Q: An arginine sits on a helix among hydrophobic side chains in UPF0434 protein MBELCI_0233, an alphaproteobacterial protein and the target of this nanobody.

Target sequence: MTDDPNLPGDLPPPPVPPVDPIPDPGPDPRAGRAAFDRRMLEALVCPQTQGPLTYDAERQELVSRAANLAYPIRGGIPVMLADEARALE

Starting nanobody: QVQLVESGGGLVQAGGSLRLSCVVSGSSFDSPAMGWYRQAPGKQRELVAAIIFGGMKKYVDSVKGRFTISKDNAKKTVYLQMNSLKPEDTADYFCNLALSLYGDDEVWGQGTQVTVSS

A model of the two together, with the target as the first chain:
């Protein structure tokens, strides 16, 4: 996730593997202790249009219909660069 | 309708192992976030492990090195292998699938109880 480069974790060897989460400041019943909060997915938007994306699991892409681009997902990590994206037909 | 059915819970002694299964029915197995959560008595539900975008795995610190999340696309099943179980792992375990990237569009299972005796 390009918006939050500080949250490492535990993944197979991708370009940016997750590592241990940032230490918590104390008990927080809402925060959870994992590096992942599902609401972080809601921050994902197309970098060209700022619009919504659709997940294509079979192709491993995040699709921006407004930009006519499909961004690849590599090792569970979105690569949201236009020159890496597939143009939609 | 998407439905999740958990199984594999039970009573186990500390140091033991269990494998939880979450069978998904009623839709394609295309969730951007698949996970296991747990809730102990008097506590809020917390994430245990998740598979993000079908490949990135996340774990809460207390289970790293002991628990492994995985999936089988052919069986539409998400697994949680729990090794070296401790009494503090005692909880109801719930499977969750996100149905989209945005909003509260998700599905929960009914849960399966894991009890670890000392």
């Amino acid at each position: 996730m390009t918006d939050d480069p500080n949250l490492p974790g535990d993944l197979p060897p991708p370009p940016v593997p997750p590592v241990d989460p940032i230490p918590d400041p104390g008990p927080d019943p809402r925060a959870g202790r994992a590096a992942f909060d599902r609401r972080m997915l809601e921050a994902l938007v197309c970098p060209q249009t700022q619009g919504p994306l659709t997940y294509d699991a079979e192709r491993q892409e995040l699709v921006s219909r407004a930009a006519n681009l499909a961004y690849p997902i590599r090792g569970g990590i979105p690569v949201m660069l236009a020159d890496e994206a597939r143009a939609l037909e | 309708q998407v439905q999740l059915v958990e199984s594999g819970g039970g009573l186990v002694q500390a140091g033991g192992s269990l494998r939880l299964s979450c069978v998904v029915s009623g839709s394609s197995f295309d969730s951007p976030a698949m996970g296991w959560y747990r809730q102990a008595p008097g506590k809020q539900r917390e994430l245990v492990a998740a598979i993000i975008f079908g490949g990135m795995k996340k774990y809460v610190d207390s289970v790293k090195g002991r628990f492994t999340i995985s999936k089988d696309n052919a069986k539409k099943t998400v697994y949680l292998q729990m090794n070296s179980l401790k009494p503090e792992d005692t909880a109801d375990y719930f499977c969750n699938l996100a149905l989209s990237l945005y909003g509260d569009d998700e599905v929960w299972g009914q849960g399966t109880q894991v009890t670890v005796s000392s």

How does the nanobody meet it?

A: Its CDR3 lies against that arginine, target R38, while binder F53 in CDR2 nestles among target L41, L44, Y55, L62, I73, G76 and P78. Numbering is sequential along each chain, not an antibody scheme. Every structure and outcome here comes from computation, with no assay behind it. Mutations are always in the binder, and are made on the parent sequence, the best design so far.

Q: The first design combines Y59->F in CDR2 with S100->D and E106->P in CDR3. S100 has a backbone hydrogen bond with target R38, E106 grazes R38, and Y59 grazes target A34 and A35. Is predicted binding gained or reduced?

A: Reduced. None of the new residues keeps a steady contact, and binder A98 and G103 also let go of R38, which may explain the decline.

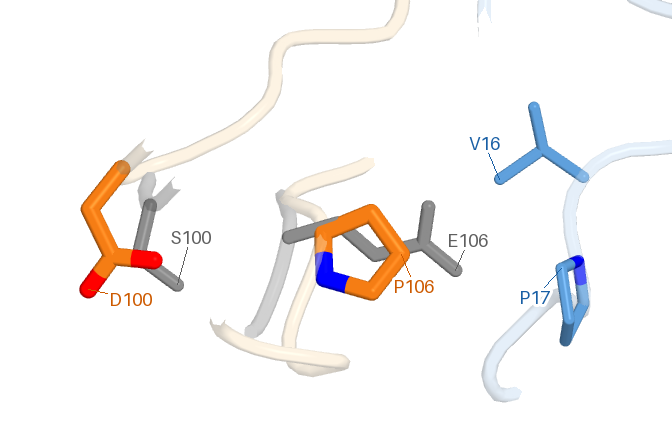
E106->P and S100->D near target V16 and P17, with old side chains gray, new ones orange and target residues blue. Only one of the repeated predictions is pictured each time, with dashes for its possible hydrogen bonds; the description keeps to bonds found in a majority of the models.

Q: Next come A50->I, S100->T and Y102->P. A50 in CDR2 brushes target F36, and S100 bonds with R38. Y102 in CDR3 touches target E42 and P52 and hydrogen-bonds to the backbone of L44 and L53. Is the predicted effect on affinity positive, negative or null?

A: Strongly negative, with no reliable placement on the target. Proline cannot supply tyrosine's hydrogen bonds, though any of the three could be responsible.

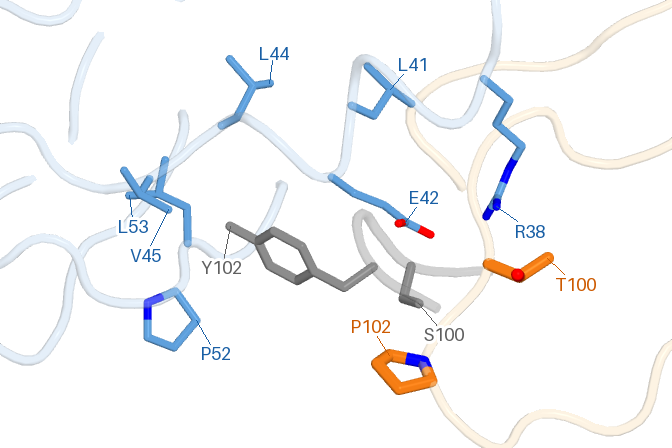
Y102->P and S100->T beside target R38, E42, L44, P52 and L53.

Q: D30 in CDR1 rests on target A57, F53 fills its hydrophobic pocket, and Y102 lies along target E42 and P52. How does D30->R, F53->Y, Y102->R stack up against the parent sequence?

A: Behind it in predicted binding. R30 gains a salt bridge with target E58, but R102 merely skims E42. Binder Y53 keeps the pocket contacts while losing a backbone hydrogen bond with target Y55. The losses seem to outweigh the gain.

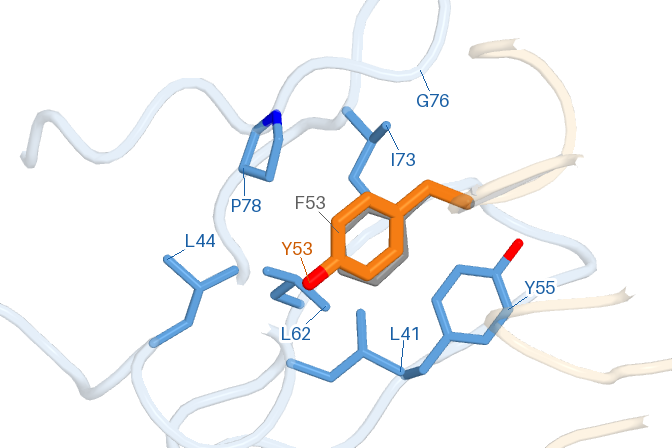
F53->Y among target L41, L44, Y55, L62 and I73.

Q: Binder G55 in CDR2 hardly reaches target G75 and G76. Is G55->R predicted to bind more tightly?

A: Yes, more tightly, and it becomes the parent sequence. The pose shifts and arginine lies against G75, perhaps covering backbone that glycine leaves exposed.

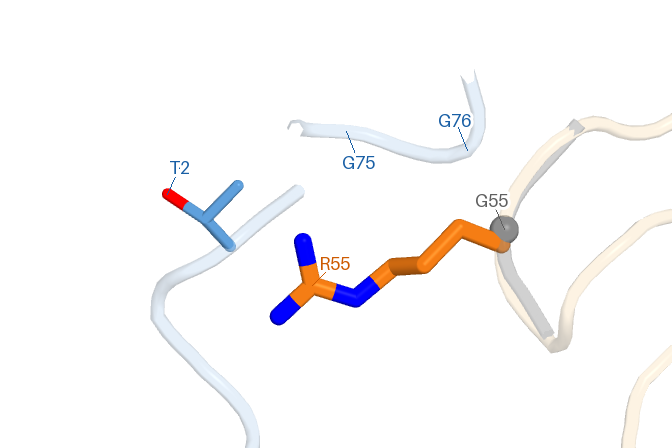
G55->R near target G75 and G76.

Q: In CDR3, S100 bonds with target R38, L101 leans on target L53, and Y102 contacts E42 and P52. Would a colleague be right to expect weaker binding from S100->D, L101->R and Y102->N?

A: Yes, predicted binding is far weaker, with no dependable pose. Replacing this stretch with charged and polar residues probably removes useful hydrophobic packing.

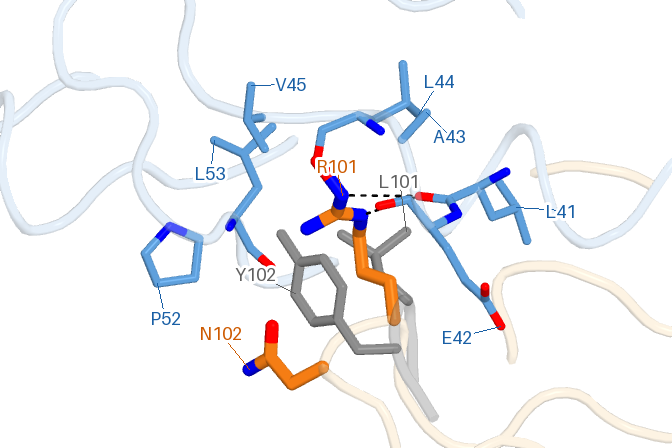
L101->R and Y102->N near target E42, P52 and L53.

Q: D30 touches target A57, S31 in CDR1 brushes target Y55, and binder R55 covers G75. Is D30->Q, S31->I, R55->L predicted to be the better binder?

A: No, much worse. The pose shifts, yet each replacement keeps the same partner, so the contacts leave this unexplained.

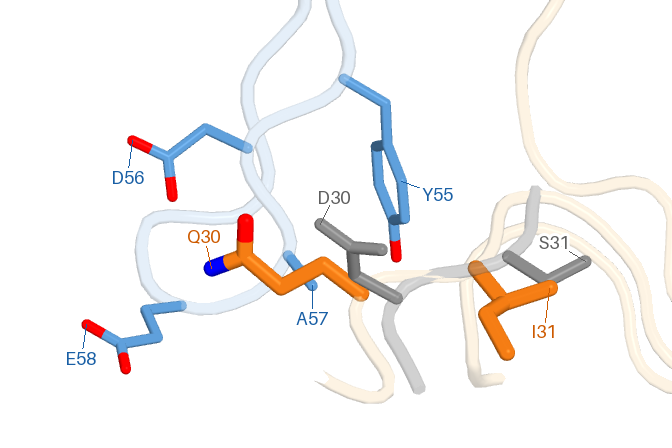
D30->Q and S31->I beside target Y55 and A57.

Q: A33 in CDR1 now only grazes target F36 and L41. In CDR3, A98 touches R38, and G103 makes backbone hydrogen bonds with R38 and E42. Is predicted binding gained or reduced with A33->F, A98->L and G103->P?

A: Gained, and all three carry forward. F33 presses against target F36, R38 and L41, and L98 against R38 and L41. P103 gives up glycine's hydrogen bonds, while binder F53 gains one with target Q60. Larger hydrophobic side chains plausibly fill space along the helix, though no mutation can take sole credit.

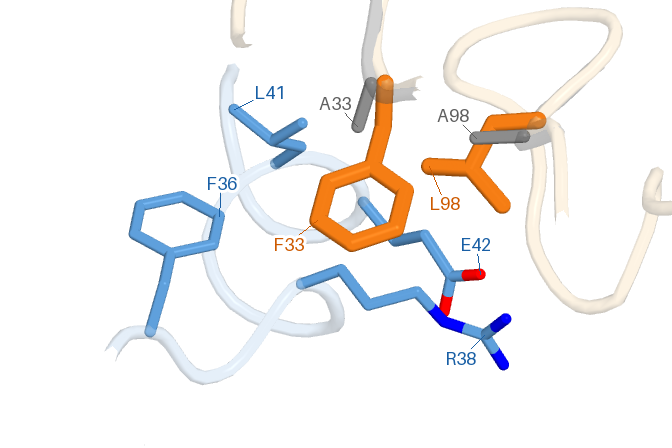
A33->F and A98->L against target F36, R38 and L41.

Q: F53 occupies the pocket, M56 in CDR2 touches target G76, and E106 now forms a salt bridge with R38. What is the predicted effect on affinity of F53->V, M56->N and E106->D?

A: Strongly negative. The nanobody docks differently, with V53 on target P78 and M80, N56 at A43 and V45, and D106 without a steady partner. Valine may be too small for the pocket, and aspartate too short for the bridge.

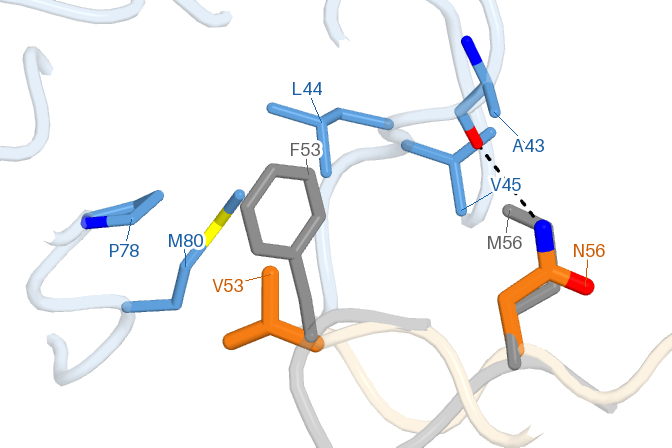
F53->V and M56->N near target A43, V45, P78 and M80.

Q: Another design joins F53->V, at the pocket, with R55->Y and Y59->F. R55 touches target Q60 and G75, and Y59 skims A35. How does it compare with the parent sequence?

A: Far behind in predicted binding, without a credible pose. Losing the pocket's aromatic ring is a likely contributor, though it is not isolated.

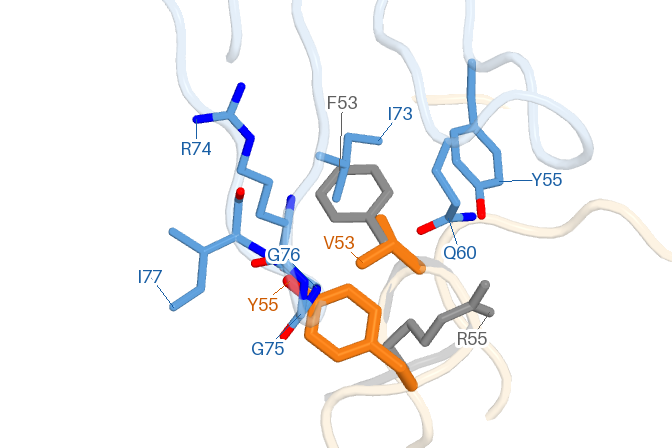
F53->V and R55->Y near target Y55, Q60, I73 and G75.

Q: L98 sits against target R38 and L41. Is L98->G predicted to bind more tightly?

A: No, far less tightly. Glycine holds no steady contact, and binder F33 and I52 lose target L41 too. The leucine appears to support a whole hydrophobic cluster.

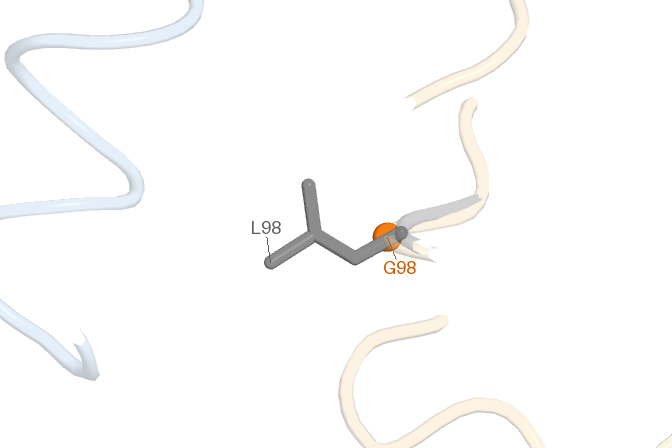
L98->G, with no target residue close enough to draw.

Q: Y59 has only a glancing contact with target A35. Would a colleague be right to expect stronger binding from Y59->K?

A: No, predicted binding is weaker. Lysine finds no steady partner and the pose shifts. So faint a lost contact hardly explains the result.

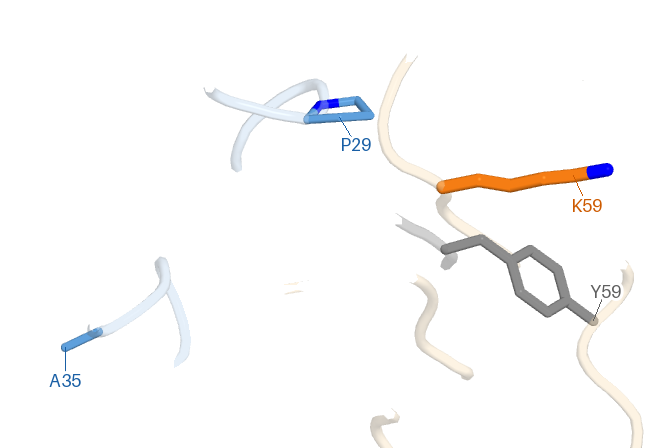
Y59->K near target P29 and A35.

Q: S31 lightly brushes target Y55. Is S31->A predicted to be the better binder?

A: No, comparable, so the parent sequence stays. Alanine brushes Y55 just as lightly, suggesting the serine hydroxyl contributes little.

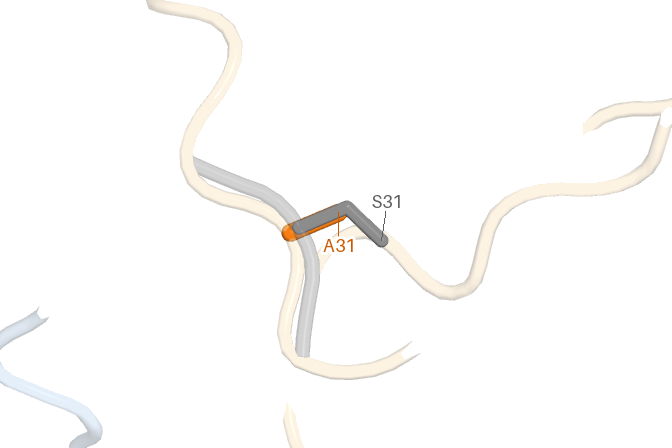
S31->A, with no target residue near enough to show.

Q: F53 fills the pocket, N96 in CDR3 hydrogen-bonds to target R38, and Y102 rests on target P52. Is predicted binding gained or reduced with F53->S, N96->Q and Y102->M?

A: Greatly reduced, and no trustworthy pose emerges. Small, polar serine is probably a poor filler for a greasy pocket, although the other mutations may share the blame.

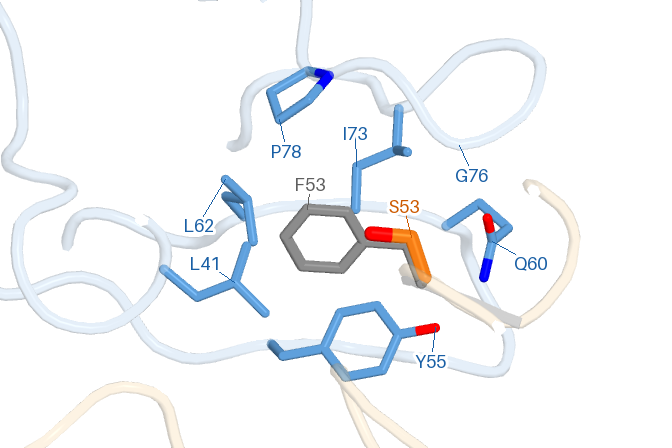
F53->S among target L41, Y55, L62, I73 and P78.

Q: Returning to Y59 and its faint contact with target A35, is the predicted effect of Y59->R positive, negative or null?

A: Negative. Arginine makes no lasting contact, and neighbouring binder K58 loses target F36. The tyrosine may help hold CDR2 in shape, or positive charge may be unwelcome here.

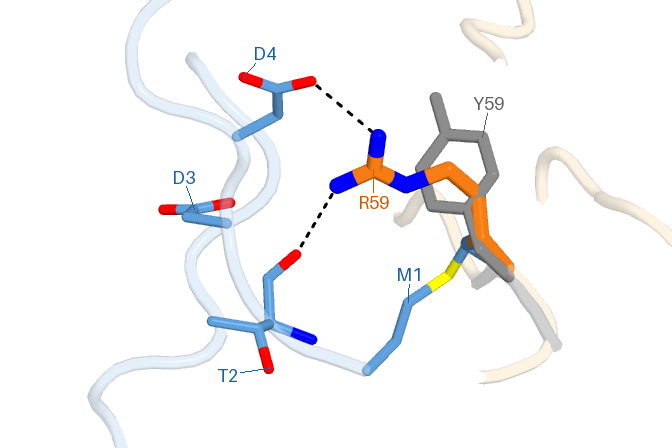
Y59->R near target M1, T2, D3 and D4.

Q: L101 lies against target L41 and L53. How does L101->V stack up against the parent sequence?

A: Far behind in predicted binding. The nanobody adopts another pose, with valine on target F36, M40 and P78 and backbone hydrogen bonds to D37 and G76. Hydrophobicity alone seems insufficient, and leucine's reach or shape probably matters.

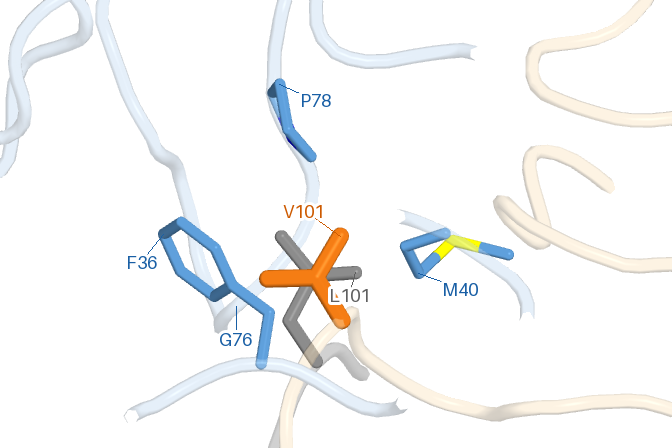
L101->V near target F36, M40, G76 and P78.

Q: In CDR2, R55 touches target Q60 and G75, M56 touches G76, and K58 touches F36. Is R55->E, M56->R, K58->E predicted to bind more tightly?

A: Yes, more tightly, and it becomes the parent sequence. E55 only skims Q60, G75 and G76, while binder R56 and E58 keep their predecessors' partners. The loop becomes more negative and the pose shifts, but the contacts offer no clear reason for the gain.

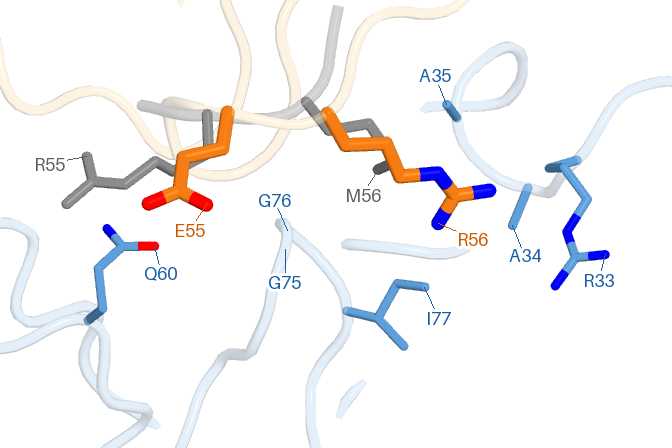
M56->R and R55->E near target Q60, G75 and G76.

Q: D30 rests on target A57, E55 skims Q60, G75 and G76, and L98 packs against R38 and L41. Would a colleague be right to expect weaker binding from D30->T, E55->L and L98->N?

A: Yes, predicted binding is weaker. T30 keeps A57 and L55 settles on G75, but N98 loses L41 and scarcely reaches R38. That fits a need for hydrophobic bulk at binder position 98.

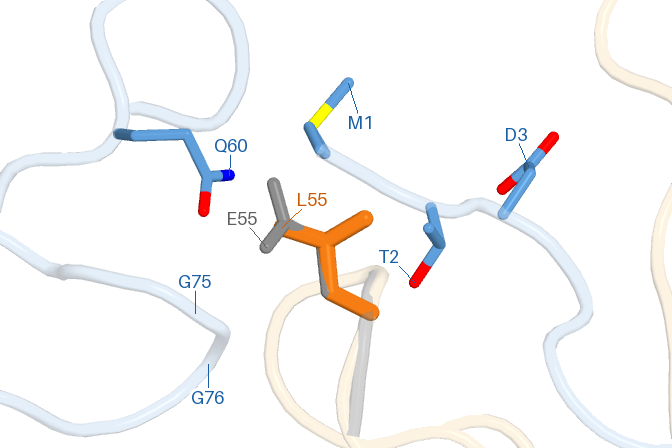
E55->L near target Q60, G75 and G76.

Q: S31 brushes target Y55, E55 skims Q60 and the two glycines, and E106 pairs with R38. Is S31->M, E55->F, E106->K predicted to be the better binder?

A: No, worse. M31 still just brushes Y55 and F55 leans on Q60, but K106 puts a positive charge beside R38. Trading attraction for repulsion is the likeliest cause.

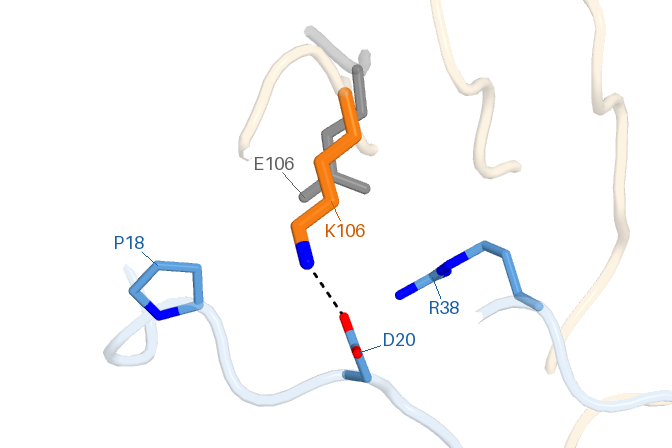
E106->K near target P18, D20 and R38.

Q: Which design is best overall?

A: The one carrying A33->F, G55->E, M56->R, K58->E, A98->L and G103->P. It is predicted to bind far better than the start, with a confidently modelled interface.

Final nanobody: QVQLVESGGGLVQAGGSLRLSCVVSGSSFDSPFMGWYRQAPGKQRELVAAIIFGERKEYVDSVKGRFTISKDNAKKTVYLQMNSLKPEDTADYFCNLLLSLYPDDEVWGQGTQVTVSS

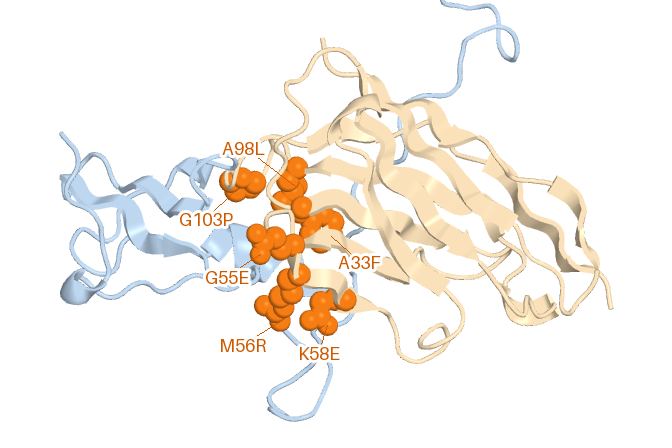
The final complex, with the target pale blue, the binder pale orange and side chains that differ from the start as orange spheres.

Q: What does this target want from a binder?

A: The predictions favor hydrophobic packing around target L41 and R38, from binder F33, L98 and L101. Single mutations make the firmest case for the two leucines. They also favor phenylalanine at binder position 53, in the pocket lined by target L44, Y55, L62, I73 and P78, and Y102 against target P52, though both are changed only in combinations. Target R38 suits polar partners too, with a hydrogen bond from binder N96 and a salt bridge from E106.

Binder position 31 tolerates alanine, and position 55 accepts either charge in the right context. The predictions argue against shrinking the side chains at binder positions 53, 98 and 101, replacing Y59 with a basic residue, or placing positive charge next to target R38.